# Charge, backbone and shape on the surface of PRTRC system protein C

How can an antibody hold a surface where charged side chains lie among prolines and small hydroxyl groups? On PRTRC system protein C from Deinococcus, the site spanned loops, strands and helices, and any polar group buried there needed a partner to replace the water it lost.

Target sequence: MITITTMPRTFRFKGQDLPDPNPSLTPKEVGKRYAHQFPELLSAEPLPPTVKNGVEVIEFKESFGTKG

Starting antibody Fv: VH: EVQLVQSGAEVKKPGSSVKVSCKASGYNFKIEYMHWVRQAPGQSLEWIGYIESEINDPDYNQKFKNRATLTVDNPTNTAYMELSSLRSEDTAFYYCVNEEYPDEYWGQGTLVTVSS VL: DIQLTQSPSTLSASVGDRVTITCRASESLRLGFRNYLTWFQQKPGKAPKLLMYAASRLASGVPSRFSGSGSGTEFTLTISSLQPDDFATYYCQQHGGDDPSFGQGTKVEVK

Numbering is sequential along each chain, not by an antibody convention. Every structure and every effect on binding described here came from computation, not experiment. Each mutant was made from the running best, and its edits were carried forward only if predicted binding improved.

## Charged contacts and the interface rim

The first mutant was heavy-chain p.Asp59Thr + light-chain p.Arg34Gly. Asp59 had formed a salt bridge with target Lys32. Arg34 had paired with target Glu56, hydrogen-bonded to the backbone of Met7 and Pro23, and lain against Thr6 and the like-charged Arg9. Following these edits, predicted binding was essentially unaltered. Thr59 only grazed Lys32, and Gly34 made no lasting contact. Relief of repulsion from Arg9 may have offset the lost bonds.

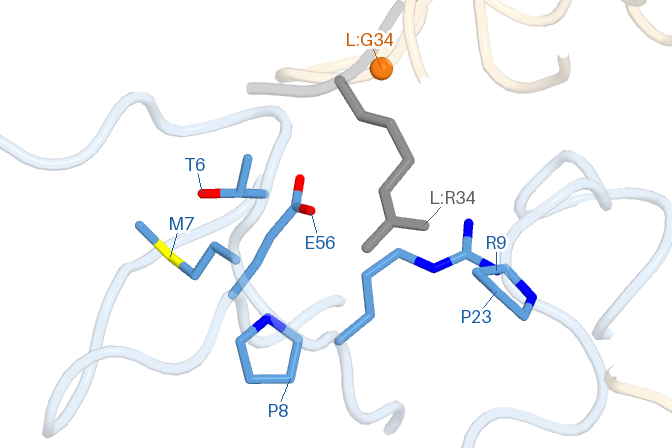
Light-chain p.Arg34Gly near target Met7, Arg9, Pro23 and Glu56, with the old side chain gray, the new one orange and target residues blue. Dashes in these pictures mark polar contacts in a single prediction; the text goes by what most predictions agree on, which may be fewer bonds.

In heavy-chain p.Glu52Thr + light-chain p.Leu58Gln, Glu52 had brushed target His36, while Leu58 had no stable contact. The modelled complex showed roughly unchanged binding. Thr52 skimmed target Lys32 and Gln58 stayed clear, suggesting that both positions were peripheral.

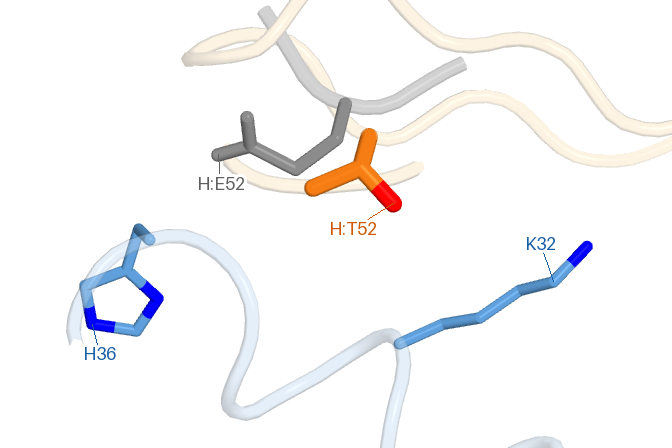
Heavy-chain p.Glu52Thr with target Lys32 and His36.

Next came heavy-chain p.Tyr33Phe + light-chain p.Gly96Ala. Tyr33 had packed against target Arg33 and hydrogen-bonded to it; Gly96 had no regular partner. The result was near parity in predicted affinity. Phe33 kept the packing, Ala96 remained unengaged, and light-chain His95 picked up target Thr26. The tyrosine hydroxyl appeared dispensable.

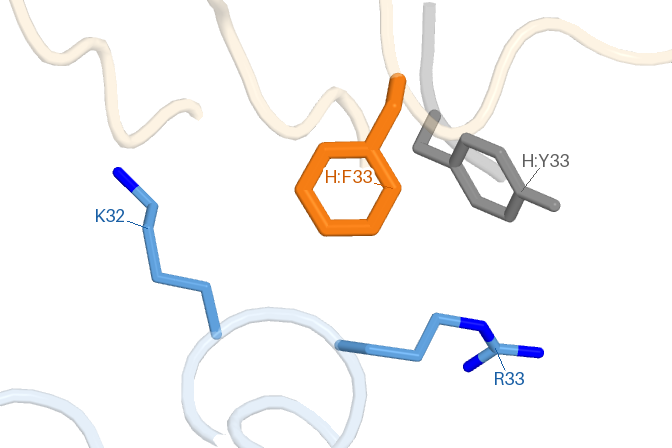
Heavy-chain p.Tyr33Phe with target Lys32 and Arg33.

Light-chain p.Ser56Ile + p.Leu58Tyr replaced a serine that grazed target Ile4 and Thr6, along with the unengaged leucine. On introducing them, we saw predicted binding hold steady. Ile56 scarcely reached Thr6 and Tyr58 found no partner, so the added bulk probably buried little surface.

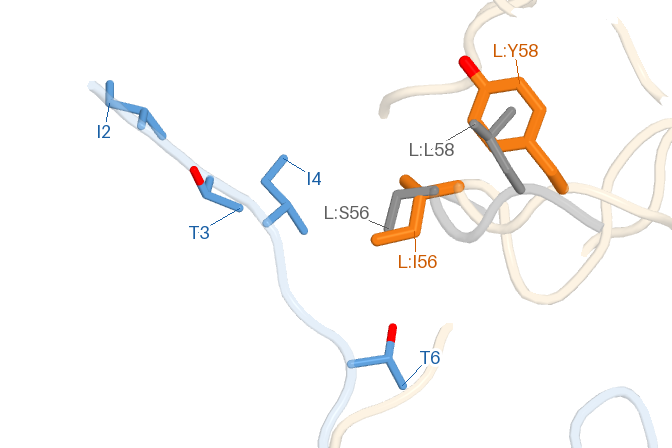
Light-chain p.Ser56Ile + p.Leu58Tyr beside target Ile2, Thr3, Ile4 and Thr6.

## Aromatic side chains and their neighbors

Light-chain p.Phe33Tyr + p.Arg34Glu changed Arg34 together with a phenylalanine that had packed against target Met7, Pro49, Val51 and Glu56 and made a backbone hydrogen bond with the last. With these edits, computed binding came out far weaker than for the running best. No reliable pose emerged. Since glycine had been tolerated at position 34, losing arginine seemed an insufficient explanation. An acid near Glu56, or a hydroxyl in a largely nonpolar patch, may have been responsible.

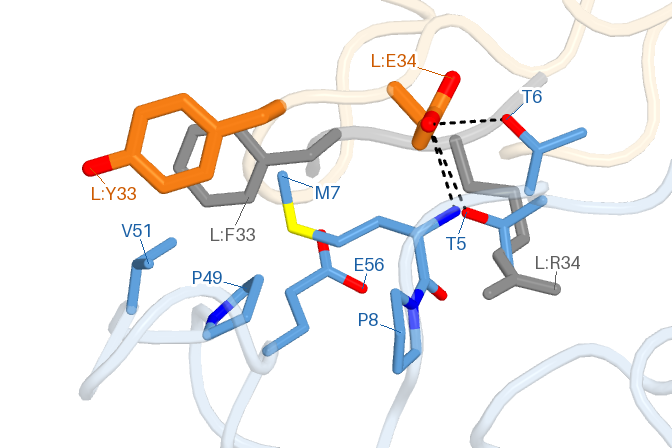
Light-chain p.Phe33Tyr + p.Arg34Glu near target Met7, Pro49, Val51 and Glu56.

Heavy-chain p.Tyr33Arg + light-chain p.Pro100Gln removed the ring against target Arg33 and a proline at the fringe of target Glu29. The target was predicted to be bound far worse than by the running best. The mutant could not be placed with confidence. Repulsion between the arginines was plausible, as was a change in loop shape without the proline.

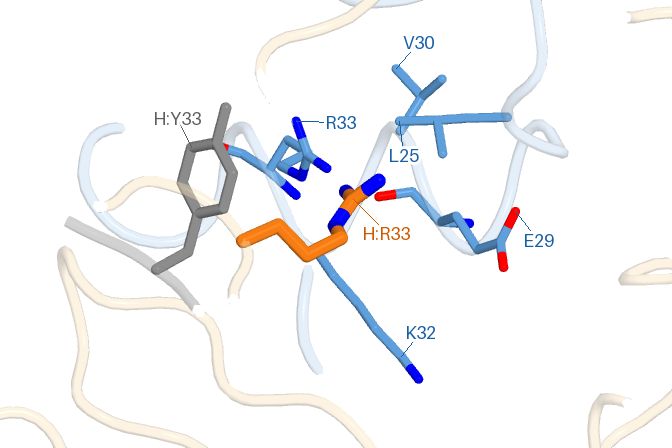
Heavy-chain p.Tyr33Arg, laid onto the earlier design's pose, with target Glu29, Lys32 and Arg33.

Heavy-chain p.Tyr33Ala, made alone, stripped away both the ring and the hydroxyl that had met target Arg33. Predicted binding was about the same. Ala33 made no sustained contact, implying that the tyrosine contributed little and that its loss alone did not explain the previous mutant.

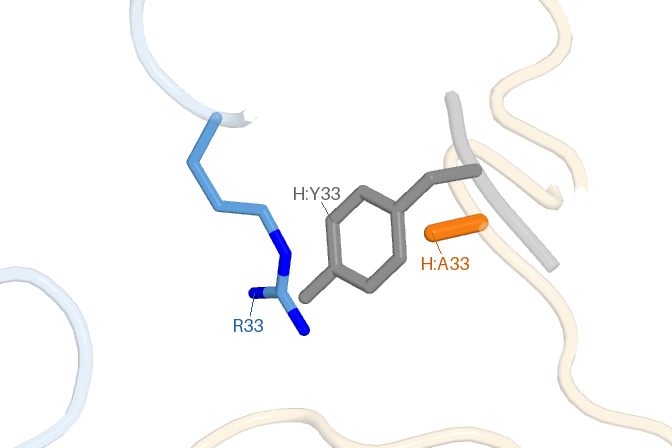
Heavy-chain p.Tyr33Ala with target Arg33.

In heavy-chain p.Asp57His + light-chain p.Tyr36Trp, Asp57 had only skirted target Leu42. Tyr36 had hydrogen-bonded to target Arg9 and rested on Leu25, Thr26 and Pro27. The complex showed impaired binding in the prediction, and its geometry was uncertain. Tryptophan is larger and lacks the hydroxyl, making it the likelier cause, although the edits were not separated.

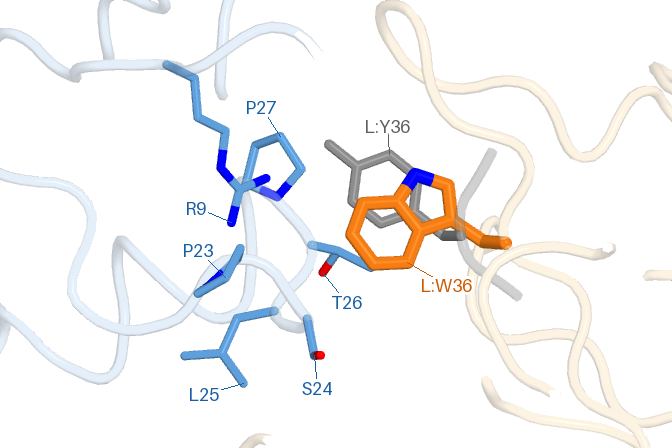
Light-chain p.Tyr36Trp with target Arg9, Leu25, Thr26 and Pro27.

Light-chain p.Arg34Tyr + p.Tyr36Thr replaced both residues adjoining target Arg9, including the ring on Leu25 through Pro27. This mutant brought a loss in predicted affinity. It yielded no trustworthy pose, but threonine was probably too short to cover the surface that Tyr36 had occupied.

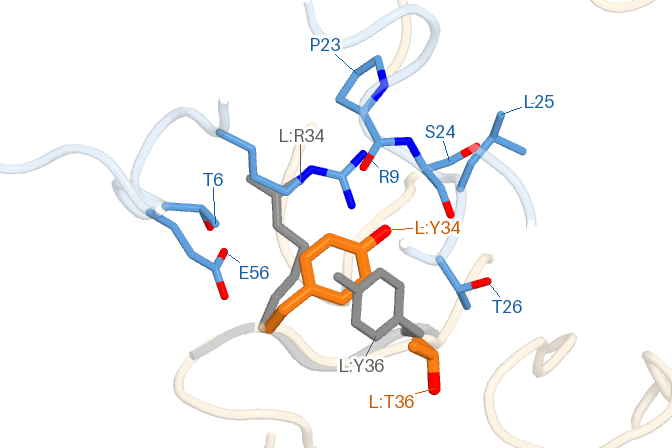
Light-chain p.Arg34Tyr + p.Tyr36Thr, laid onto the earlier design's pose, near target Arg9, Leu25, Thr26 and Glu56.

## Around the target's proline-rich loop

Heavy-chain p.Glu54Gln + light-chain p.Leu31Glu altered a glutamate in glancing contact with target His36 and a leucine packed on target Thr26. Once they were introduced, we saw tighter predicted binding, and this mutant became the running best. Gln54 had no consistent contact, while Glu31 lay against target Pro27. Light-chain Phe33 lost its Met7 contact and its backbone bond to Glu56, and Arg34 no longer packed on Thr6. These contacts did not readily explain the gain, and neither edit could be credited alone.

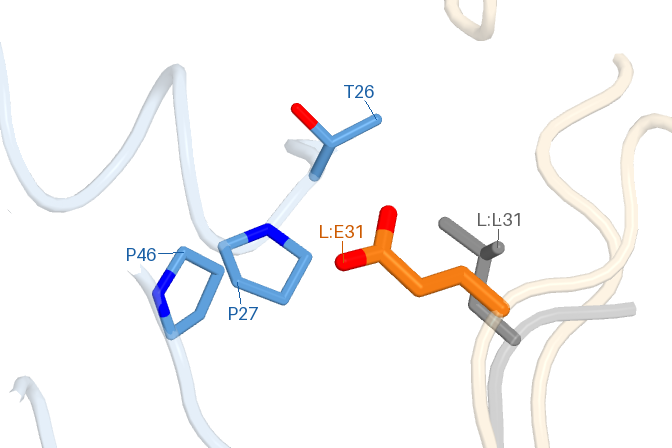
Light-chain p.Leu31Glu with target Thr26, Pro27 and Pro46.

Light-chain p.Tyr53Ile + p.Arg57Asn followed. The framework residue Tyr53 had covered target Pro23 and Ser24, and Arg57 by then leaned on target Thr5. With these edits, modelled binding came out stronger than for the running best, and both were kept. Ile53 preserved the packing, while Asn57 hydrogen-bonded to target Thr6. A short amide may have suited this threonine-rich segment, though isoleucine could also have contributed.

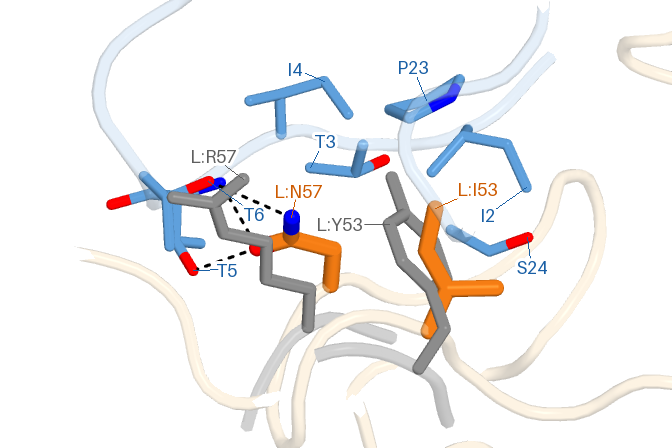
Light-chain p.Tyr53Ile + p.Arg57Asn with target Thr5, Thr6, Pro23 and Ser24.

Heavy-chain p.Tyr33Arg + light-chain p.Glu31Gly removed side chains that packed on target Arg33 and Pro27, respectively. The target was expected to be bound worse than by the running best. The new arginine lay against target Arg33, bringing like charges together, and Gly31 merely brushed target Glu56. Either change could have been costly.

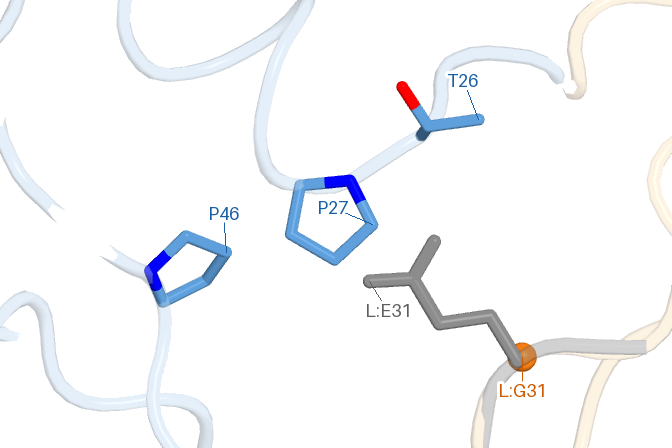
Light-chain p.Glu31Gly with target Thr26, Pro27 and Pro46.

Light-chain p.Arg34Gln + p.Tyr36Gln came next. Arg34 was then hydrogen-bonded to target Thr6 and the backbone of Met7 and Pro23, while Tyr36 bonded to Arg9 and spanned Ser24 through Pro27. Following these edits, predicted binding was greatly reduced. The pose shifted, leaving Gln34 with only faint contacts and Gln36 packed on Thr26 alone. Given the earlier tolerance of Gly34, losing Tyr36 seemed the more probable cause.

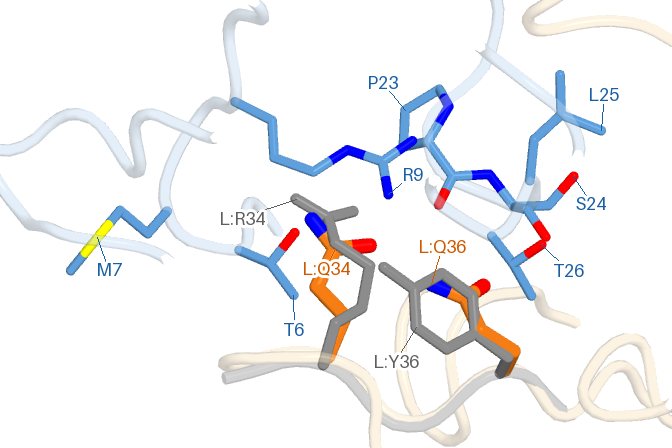
Light-chain p.Arg34Gln + p.Tyr36Gln near target Arg9 and Pro23 through Thr26.

Heavy-chain p.Tyr33Asn + light-chain p.Glu31Gly again replaced the residues resting on target Arg33 and Pro27. The computed complex showed impaired binding. Asn33 hardly reached Arg33, Gly31 grazed Glu56, and light-chain Tyr36 lost Pro27. New contacts from heavy-chain Tyr50 to Arg33, heavy-chain Ile55 to Ala35 and the light-chain Phe33 backbone to Glu56 did not compensate. Because alanine had been tolerated at heavy-chain position 33, the glycine shared with the earlier mutant was the stronger suspect.

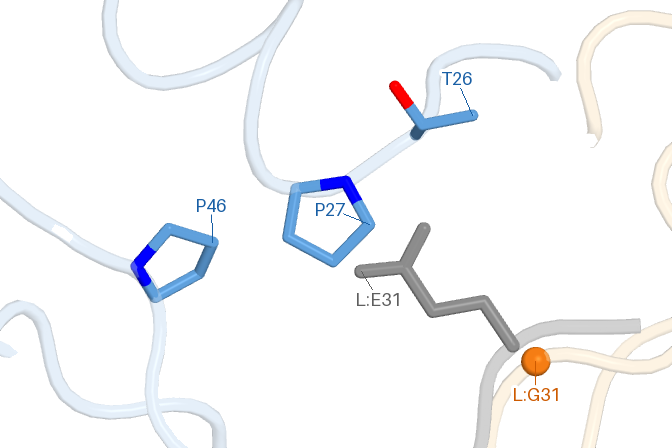
Light-chain p.Glu31Gly beside target Thr26, Pro27 and Pro46.

## The CDR3 loops and the target's amino-terminal segment

Heavy-chain p.Asp103Leu changed a CDR-H3 residue with no persistent target contact. Predicted affinity stayed near parity. Leu103 was equally unengaged, which probably explained why losing the charge mattered so little.

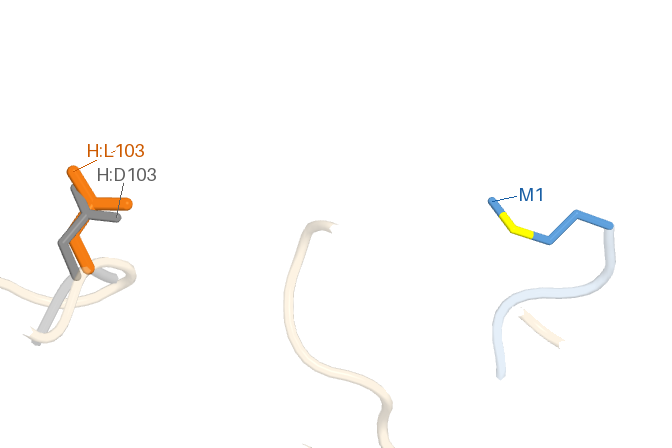
Heavy-chain p.Asp103Leu with target Met1.

Light-chain p.His95Asn replaced a histidine that had packed against target Glu29 and hydrogen-bonded to it. On introducing it, we saw tighter predicted binding, giving a new running best. Asn95 kept the Glu29 bond and added one to the backbone of target Ser24. Light-chain Asn57 also gained a bond to the Thr6 backbone, while heavy-chain Ile55 left His36. The compact amide apparently bridged neighboring polar groups better than the ring had.

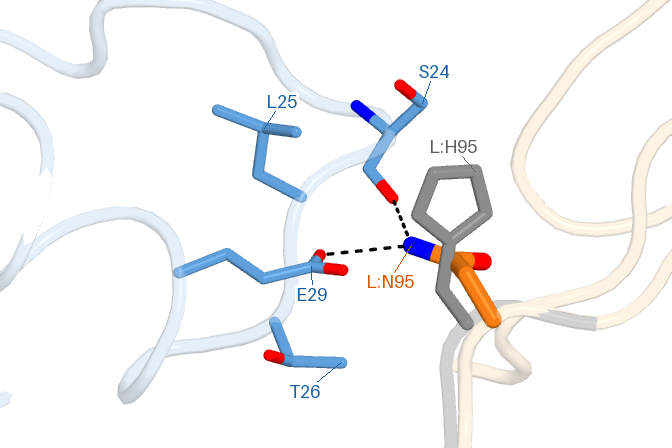
Light-chain p.His95Asn with target Ser24, Leu25, Thr26 and Glu29.

Light-chain p.Asn57Leu exchanged the amide bonded to the side chain and backbone of target Thr6 for a hydrocarbon of similar size. With this edit, predicted binding came out far weaker than for the running best. Leu57 packed on Thr6 but could form neither bond, suggesting that nonpolar contact was a poor substitute here.

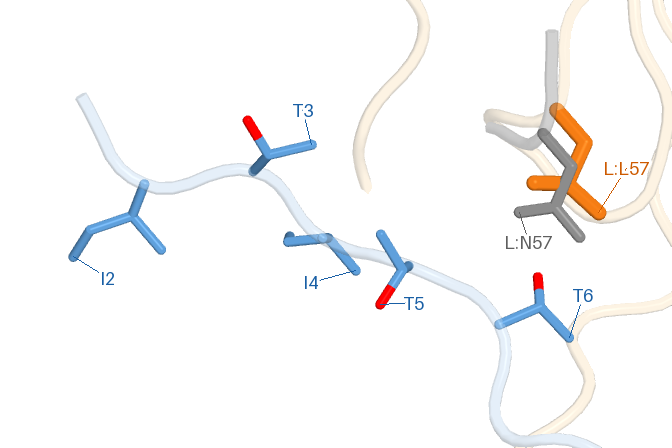
Light-chain p.Asn57Leu beside target Ile2 through Thr6.

## What the site asks of a binder

The best design overall carried heavy-chain p.Glu54Gln and light-chain p.Leu31Glu + p.Tyr53Ile + p.Arg57Asn + p.His95Asn. Its predicted binding was far better than that of the starting antibody, and its interface was modelled with moderate confidence.

Final design: VH: EVQLVQSGAEVKKPGSSVKVSCKASGYNFKIEYMHWVRQAPGQSLEWIGYIESQINDPDYNQKFKNRATLTVDNPTNTAYMELSSLRSEDTAFYYCVNEEYPDEYWGQGTLVTVSS VL: DIQLTQSPSTLSASVGDRVTITCRASESLREGFRNYLTWFQQKPGKAPKLLMIAASNLASGVPSRFSGSGSGTEFTLTISSLQPDDFATYYCQQNGGDDPSFGQGTKVEVK

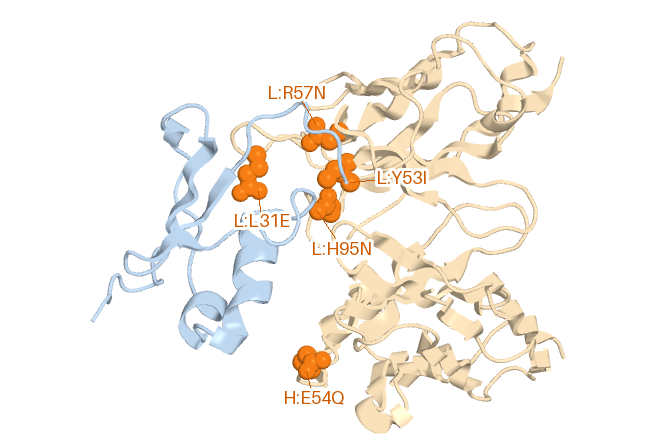
The whole final complex, with the target pale blue, the binder pale orange and side chains that differ from the start as orange spheres.

The predictions favored a light chain that met the target's backbone and polar side chains with short amides: Asn57 at target Thr6, and Asn95 between target Ser24 and Glu29. Single edits supported both choices. Paired edits gave less direct support for light-chain Tyr36 across target Arg9 and Ser24 through Pro27, Glu31 against Pro27, Ile53 on Pro23 and Ser24, and Phe33 on Pro49 and Val51.

On the heavy chain, Glu99 paired with target Arg33 and Tyr101 covered Asn22 and Pro23, though neither was varied. Heavy-chain position 33 tolerated phenylalanine or alanine, and edits at the rim mostly changed little.

The predictions argued most clearly against leucine at light-chain position 57. More tentatively, they disfavored replacing light-chain Tyr36, putting glycine at light-chain position 31, and setting like charges opposite target Arg33 or Glu56.